The binder covers a surface formed by the C-terminal helix and tail of its target, together with neighbouring loops and part of the N-terminal segment. The target is replication protein a3 from Anaeramoeba flamelloides, and the binder is a helical miniprotein of 82 residues.

Target sequence: MSSATPRINFKYLSEFEGKTIRIVGKVGEKQGNNVILHTTDNGQVIVDRSNNLEKNYQTNNVEVLGVWNNNQLSELTFFNLSDNFDFDTHNQMIDLSMKHKEIFM

Starting binder sequence: DVLDVFKKIKKVFRTRPGEITDEEKMELKDLANELLYLIVKIREAEKSEEDNEEKKKKYRKKIKKIIKKILKLIKKIAKRKQ

Folding the sequences together gives this model.
Amino acid sequence: MSSATPRINFKYLSEFEGKTIRIVGKVGEKQGNNVILHTTDNGQVIVDRSNNLEKNYQTNNVEVLGVWNNNQLSELTFFNLSDNFDFDTHNQMIDLSMKHKEIFM
Amino acid sequence: DVLDVFKKIKKVFRTRPGEITDEEKMELKDLANELLYLIVKIREAEKSEEDNEEKKKKYRKKIKKIIKKILKLIKKIAKRKQ
């Protein structure tokens, strides 16, 4: 078990069932307590915000820290990111981290 | 060089797995992930059309500090008898 929470994107989510992750995306449609997050690699993630209903995302891009389980991300916390956050650079760094899982995961 | 630092961490994990405490392993992973994040921040600043030299200087300073912490810990582990 690593204390570091891995930063991943949509294409790697299947490897992280039951694990706490960080994922970045553009805030999309709100569906009850859930929000659709459009990830940096153009996937869609349902974020269950039930544990943070009193806090609102303040920017268009956010990083969500949560538990990935059963095709849903249970939010623990979030971080507001700039509107010009570089998705391509972020994806390239994720690819690098997945190539070297033993030091990043 | 940042890639050299990642290679050194990898080497320590592979050659001295029984000599690294769980606490040290977690610290190295945390520092490596923080280093990776700061590289992303510098790359964002480099792509901007605006003058971001002060921001880039700040991030480079943080990177140097993290690299020092990593190398110090690796040296500590490398000096340890089995």
């Amino acid at each position: 078990m690593s204390s570091a929470t891995p930063r991943i994107n949509f294409k790697y989510l299947s490897e992280f069932e039951g694990k706490t992750i960080r994922i970045v995306g553009k805030v999309g449609e709100k569906q009850g307590n859930n929000v659709i997050l459009h990830t940096t690699d153009n996937g869609q993630v349902i974020v269950d915000r039930s544990n943070n209903l009193e806090k609102n995302y303040q920017t268009n891009n956010v990083e969500v820290l949560g538990v990935w389980n059963n095709n849903q991300l249970s939010e623990l916390t979030f971080f507001n990111l700039s509107d010009n956050f570089d998705f391509d650079t972020h994806n390239q760094m994720i690819d690098l981290s997945m190539k070297h899982k033993e030091i990043f995961m | 060089d940042v890639l050299d630092v990642f290679k050194k961490i990898k080497k320590v994990f592979r050659t001295r797995p029984g000599e690294i405490t769980d606490e040290e392993k977690m610290e190295l992973k945390d520092l490596a992930n923080e280093l990776l994040y700061l590289i992303v921040k510098i790359r964002e600043a480099e792509k901007s059309e605006e003058d971001n030299e002060e921001k880039k200087k700040k991030y480079r300073k943080k990177i140097k500090k993290i690299i020092k912490k990593i190398l110090k810990l690796i040296k500590k582990i490398a000096k340890r008898k089995q």

All structures and binding outcomes here are computational estimates, and none has been measured. Each round makes substitutions in the reference, the best design so far, and is compared with it. The starting binder is the first reference, and it meets the target through its first two helices.

Round 1 changes alanine 32 to tyrosine and arginine 43 to tyrosine, and is predicted to diminish binding sharply. Both sit in the binder's second helix, where Ala32 rests against target Phe104, and Arg43 lies on target Thr89 and hydrogen bonds to Gln92. The variant cannot be placed reliably on the target, so its new contacts are unknown. A ring may not fit where a methyl group sat, and Tyr43 may not replace the hydrogen bond.

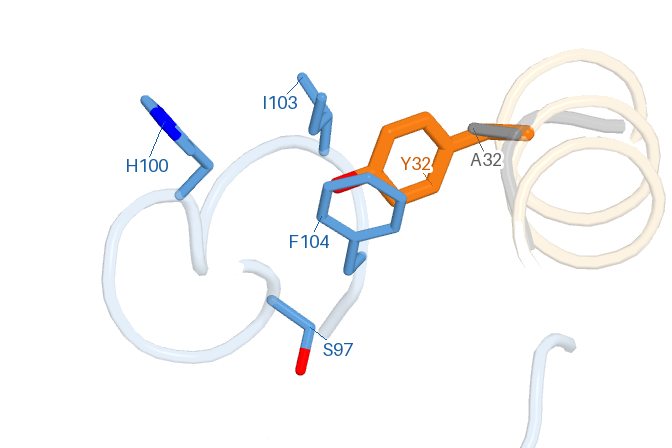
Alanine 32 to tyrosine, overlaid on the earlier pose near target His100, Ile103 and Phe104, with the old side chain gray, the new one orange and target residues blue. These views use one predicted model apiece and draw its polar contacts as dashes; the discussion ignores those that don't recur across predictions.

With alanine 32 to glutamate and tyrosine 37 to aspartate, round 2 ranks far worse, and its binding mode is uncertain. Binder Tyr37 normally leans on target Arg7. An acid might suit that arginine, but aspartate gives up the ring's surface, while Glu32 would bring a charge against the nonpolar Phe104.

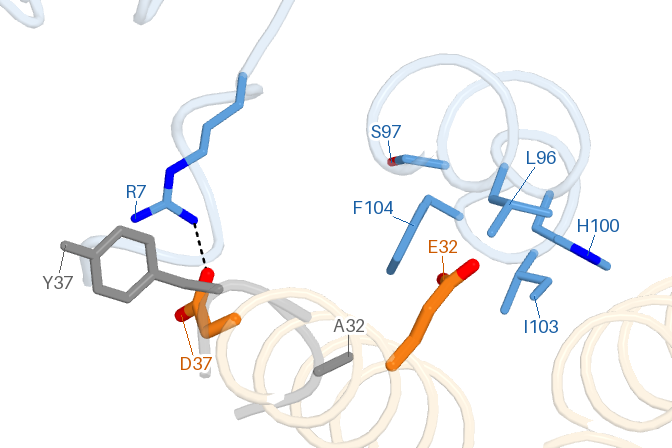
Alanine 32 to glutamate and tyrosine 37 to aspartate, with target Arg7, Ile103 and Phe104.

Round 3 pairs alanine 32 to phenylalanine with glutamate 44 to isoleucine. The predicted effect is negative, though less severe, and the pose is again doubtful. Binder Glu44 lies against the target loop at Phe85 and Asp86, where a branched, nonpolar side chain may fit poorly. Crowding at binder position 32 is also plausible.

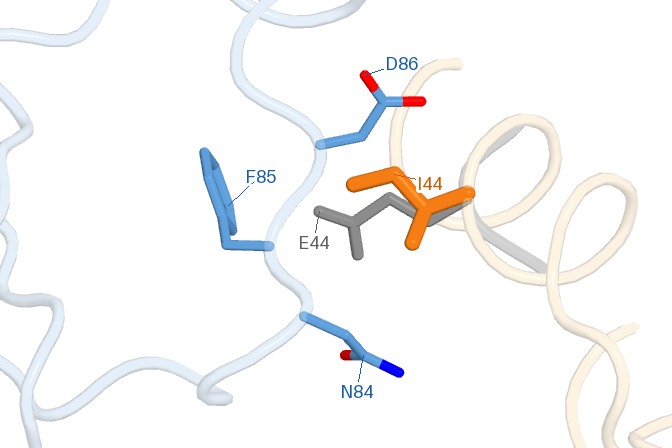
Glutamate 44 to isoleucine, overlaid on the earlier pose beside target Asn84, Phe85 and Asp86.

In round 4, methionine 26 to leucine and alanine 32 to tyrosine rank far worse, with no dependable model of the complex. Binder Met26 contacts only target Ser3, at the edge of the site, and leucine is a conservative replacement, so Tyr32 is the stronger suspect.

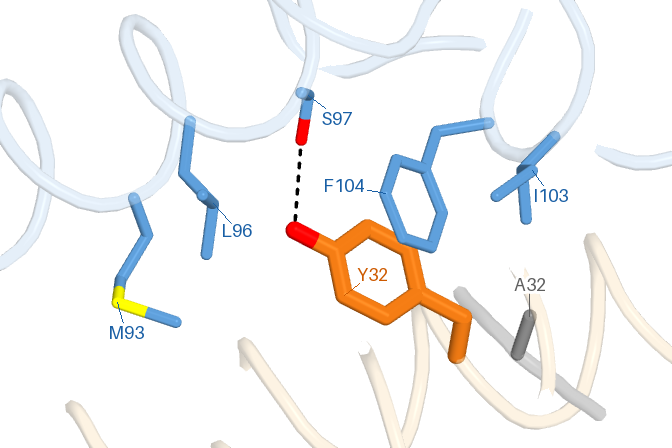
Alanine 32 to tyrosine among target Met93, Leu96, Ser97, Ile103 and Phe104.

Round 5 combines phenylalanine 13 to alanine with alanine 32 to tyrosine, for a strongly negative predicted effect. Phe13, in the binder's first helix, covers target Glu102 and Ile103, and alanine would remove most of that cover. With Tyr32 also present and no trustworthy pose, that cost cannot be separated out.

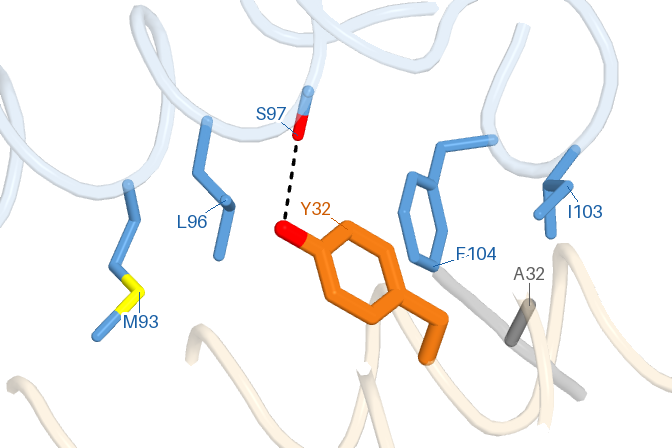
Alanine 32 to tyrosine, with target Ile103, Phe104 and nearby helix residues.

Alanine 32 to tyrosine and leucine 36 to methionine, in round 6, are predicted to diminish binding greatly. Binder Leu36 bridges target Met93 and Phe104, one helical turn from Ala32. Methionine keeps the nonpolar character, yet the pose is unresolved. Tyr32 has now fared badly with several different partners, which suggests too little room beside Phe104.

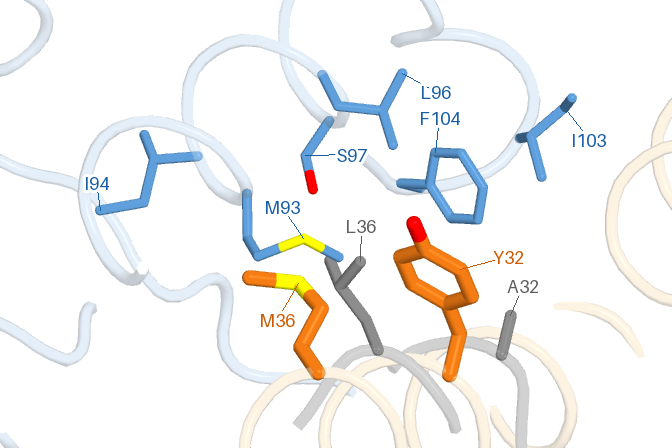
Leucine 36 to methionine and alanine 32 to tyrosine, near target Met93, Leu96 and Phe104.

Round 7 changes aspartate 30 to methionine and asparagine 33 to aspartate, and ranks better. Binder Asp30 had a hydrogen bond to the backbone of target Ala4, whereas Met30 only grazes Ser3. At binder position 33, a hydrogen bond to the Phe104 backbone gives way to a salt bridge with target Arg7, while contact with Phe104 remains. That charge pair is the likeliest source of the gain, although the substitutions come together. Nearby, binder Lys29 loses its hydrogen bond to target Met105 and gains contact with Ile103, and binder Tyr37 leaves Arg7. Both substitutions enter the reference.

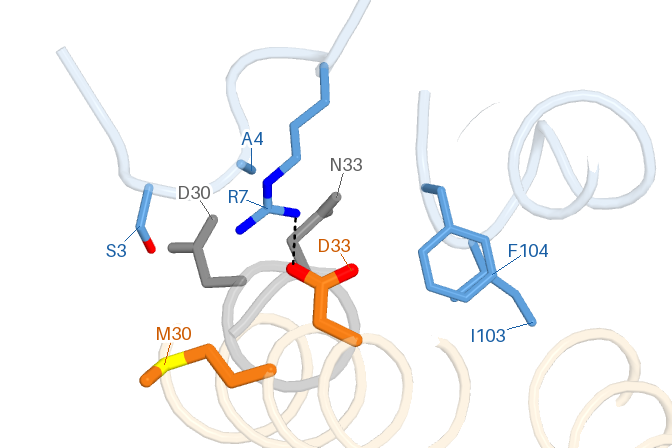
Asparagine 33 to aspartate and aspartate 30 to methionine, with target Ser3, Ala4, Arg7 and Phe104.

Methionine 26 to valine and asparagine 52 to tyrosine leave the ranking about level in round 8. Binder Met26 now only brushes target Ser3, and valine loses even that. Position 52, in a binder loop, makes no lasting target contact with either side chain. The reference stays as it is.

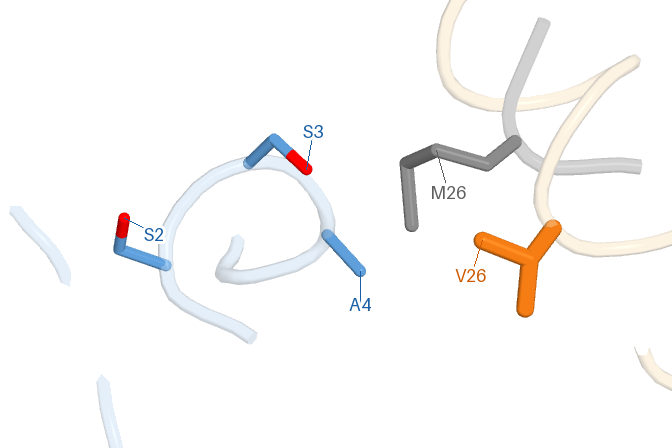
Methionine 26 to valine beside target Ser2, Ser3 and Ala4.

For round 9, lysine 10 to glutamine and phenylalanine 13 to leucine have a roughly neutral predicted effect. Binder Gln10 keeps the hydrogen bond that lysine makes to target His100, so a positive charge seems unnecessary there. Leu13 sits against target Ile103, which Phe13 only skims in this reference. Neither substitution is carried forward.

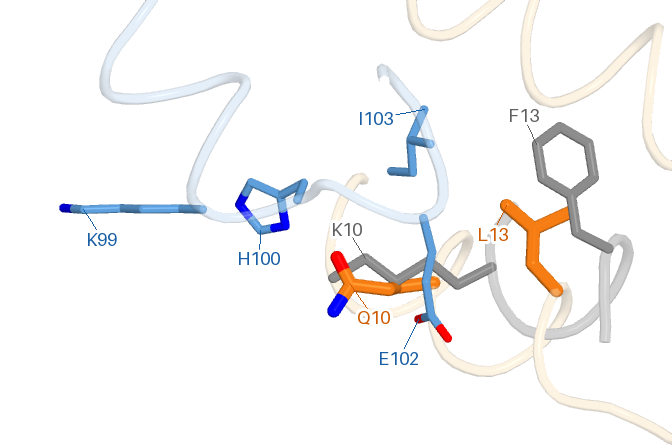
Lysine 10 to glutamine and phenylalanine 13 to leucine, with target His100, Glu102 and Ile103.

Round 10, methionine 26 to valine with aspartate 33 to asparagine, is predicted to diminish binding. Binder Asn33 still touches target Phe104 but has no salt bridge to Arg7. Contacts from binder Phe6 to target His100 and from binder Leu36 to target Leu96 also disappear. Since Val26 was tolerated in round 8, the loss points to position 33, where a side chain of nearly the same shape lacks the charge.

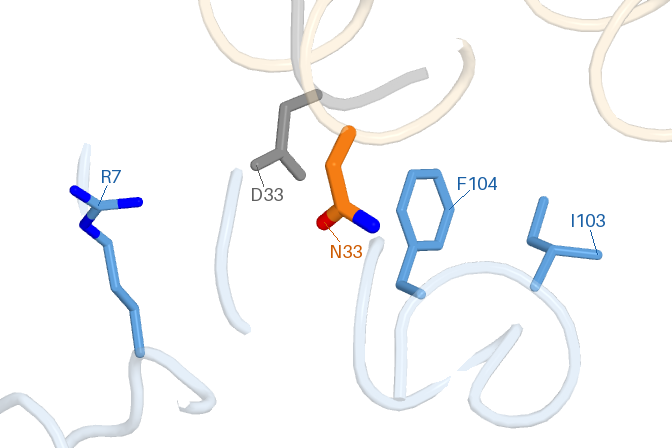
Aspartate 33 to asparagine, with target Arg7, Ile103 and Phe104.

Phenylalanine 13 to methionine and leucine 36 to arginine make round 11 rank far worse, without a credible pose. In the reference, binder Leu36 nestles among target Met93, Leu96, Ser97 and Phe104. Burying a long, charged side chain in this largely nonpolar patch probably costs more than altering the light contact at binder position 13.

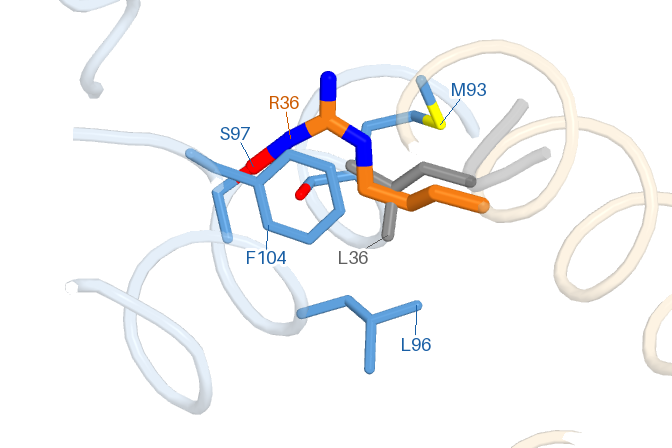
Leucine 36 to arginine among target Met93, Leu96, Ser97 and Phe104.

Round 12 introduces phenylalanine 6 to tyrosine and arginine 14 to tyrosine in the binder's first helix. The predicted effect is strongly negative, and the variant finds no settled position. Phe6 fits against target His100, Ile103 and Phe104, where an added hydroxyl may lack room or a partner. Tyr14 cannot keep the salt bridge from Arg14 to target Glu102. Either could account for the drop.

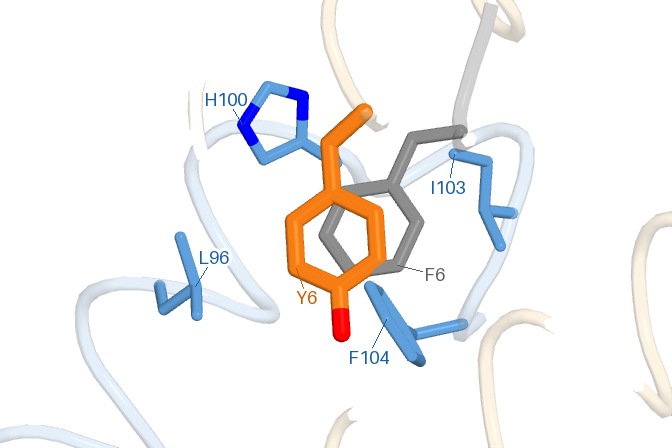
Phenylalanine 6 to tyrosine near target Leu96, His100, Ile103 and Phe104.

In round 13, phenylalanine 6 to asparagine and lysine 41 to leucine are predicted to diminish binding steeply, and the docking is unreliable. Binder Lys41 has no persistent target contact, so the more likely cause is a small, polar Asn6 failing to cover target Ile103 and Phe104.

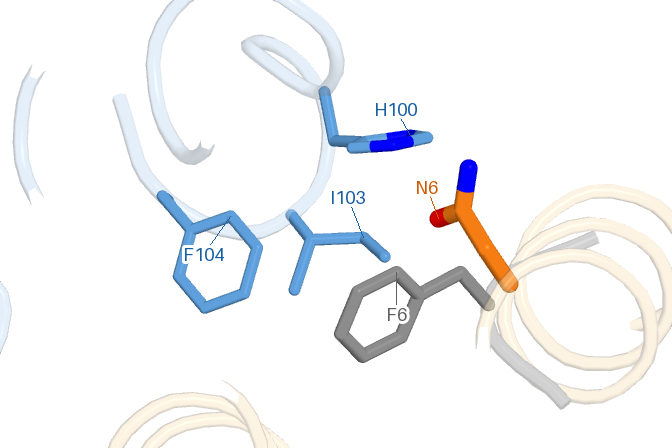
Phenylalanine 6 to asparagine, overlaid on the earlier pose with target His100, Ile103 and Phe104.

Round 14 takes leucine 36 to glutamate and tyrosine 37 to arginine, and ranks far worse. Both original binder residues touch target Met93 in this reference, and both become charged. No convincing complex emerges, but as in round 11, a charge at position 36 would face mostly nonpolar surroundings. Binder Arg37 might also be repelled by target Arg7.

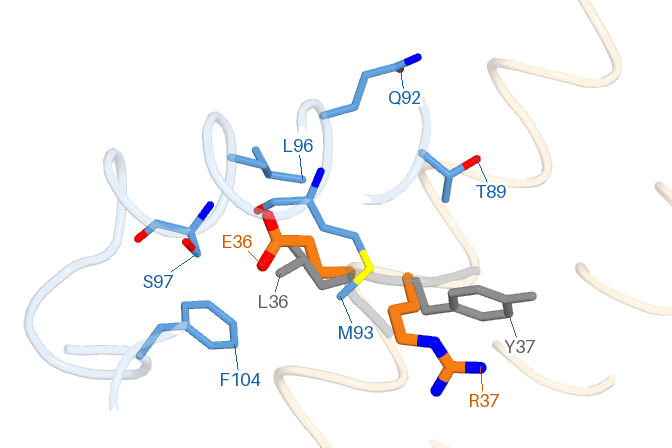
Leucine 36 to glutamate and tyrosine 37 to arginine, overlaid on the earlier pose near target Met93, Leu96 and Phe104.

Tyrosine 37 to phenylalanine and glutamate 44 to serine, in round 15, are predicted to boost binding greatly. The binder shifts on the target. Where Tyr37 touched Met93, Phe37 settles among target Arg7, Val24, Leu81 and Phe85, a mostly nonpolar recess that may suit a ring without a hydroxyl. Binder Glu44 hydrogen bonded to target Thr89 but sat close to the like charge of Asp86. Ser44 removes that repulsion and hydrogen bonds to the Asp86 backbone.

In the new pose, binder Asp33 adds a salt bridge to target Arg22, and binder Val40 reaches target Phe85 and His90, though the Phe6 contact with His100 and the Leu36 contact with Leu96 lapse. The credit cannot be divided between the substitutions, and both join the reference.

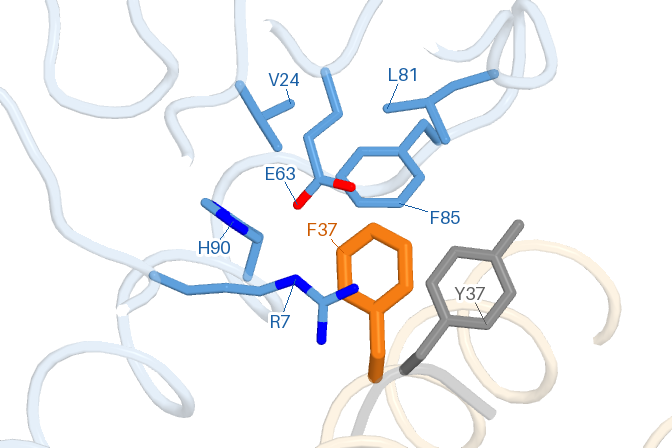
Tyrosine 37 to phenylalanine, with the old binder overlaid on the new pose near target Arg7, Val24, Leu81 and Phe85.

Round 16, methionine 26 to valine and methionine 30 to asparagine, ranks about the same. Binder Val26 picks up contact with target Ser3 as Asn30 loses it, and binder Ser48 parts from target Asn84. The target's N-terminal edge appears to contribute little, and the reference is unchanged.

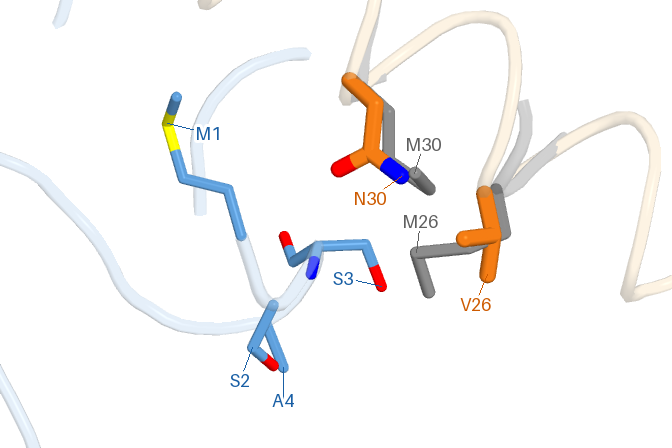
Methionine 26 to valine and methionine 30 to asparagine, beside target Met1 through Ala4.

For alanine 32 to tyrosine and phenylalanine 37 to glutamine, round 17 gives a strongly negative predicted effect and an uncertain pose. Glutamine would withdraw the binder's ring from target Leu81 and Phe85, but Tyr32 has accompanied every bit as large a drop before, so the cost of Gln37 itself is unknown.

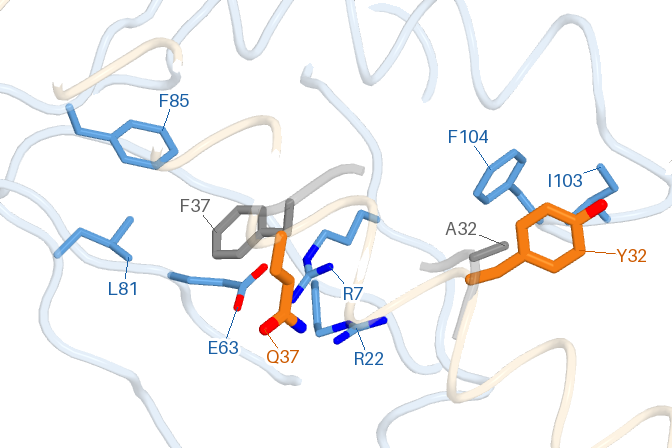
Phenylalanine 37 to glutamine and alanine 32 to tyrosine, overlaid on the earlier pose with target Arg7, Leu81, Phe85 and Phe104.

Round 18 changes phenylalanine 6 to leucine and lysine 55 to glutamine, and is predicted to boost binding. Binder Leu6 keeps the contacts with target Ile103 and Phe104 and adds Leu96 and His100, suggesting a snugger fit than the flat ring. Binder Lys10 also gains packing against His100, Phe37 against target His90, and Ile39 against target Met93. Position 55, in the binder's third helix, stays clear of the target, so Leu6 is the likelier contributor, though it is not tested alone. Both substitutions are kept.

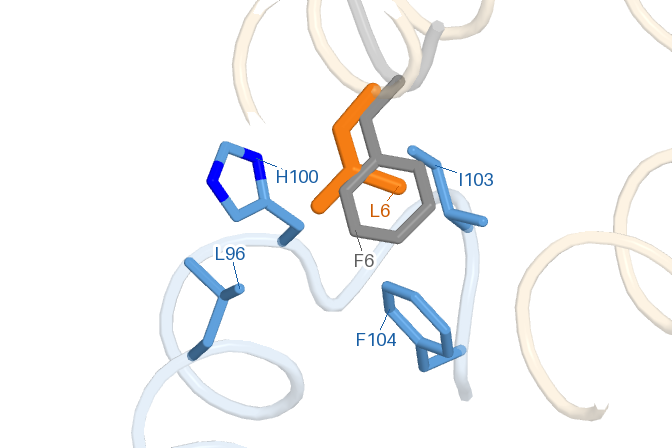
Phenylalanine 6 to leucine among target Leu96, His100, Ile103 and Phe104.

This design is the best overall. It carries Leu6, Met30, Asp33, Phe37, Ser44 and Gln55, ranks far better than the start, and has a confidently predicted interface.

Final binder sequence: DVLDVLKKIKKVFRTRPGEITDEEKMELKMLADELLFLIVKIRSAEKSEEDNEEQKKKYRKKIKKIIKKILKLIKKIAKRKQ

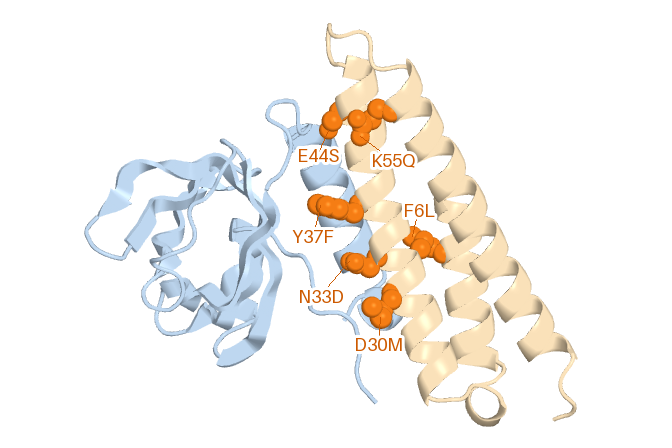
The whole final complex, with the target pale blue, the binder pale orange and side chains that differ from the start as orange spheres.

The predictions favor a nonpolar core on the binder: Leu6 against target Leu96, Ile103 and Phe104, a small Ala32 beside Phe104, Leu36 across Met93 and Phe104, and Phe37 and Val40 toward Phe85 and His90. Around it they favor an acid at binder position 33 for target Arg7 and Arg22, and a small, neutral hydrogen-bonding residue at 44 for the Asp86 backbone. The best design also keeps a hydrogen bond from binder position 10 to target His100, and salt bridges from binder Arg14 and Lys47 to target Glu102 and Asp86.

Binder positions 26, 30 and 52 appear tolerant. With the caution that substitutions were always paired, the predictions argue against bulk at 32, charge at 36, polar side chains at 6 and 37, and an acid at 44 next to target Asp86.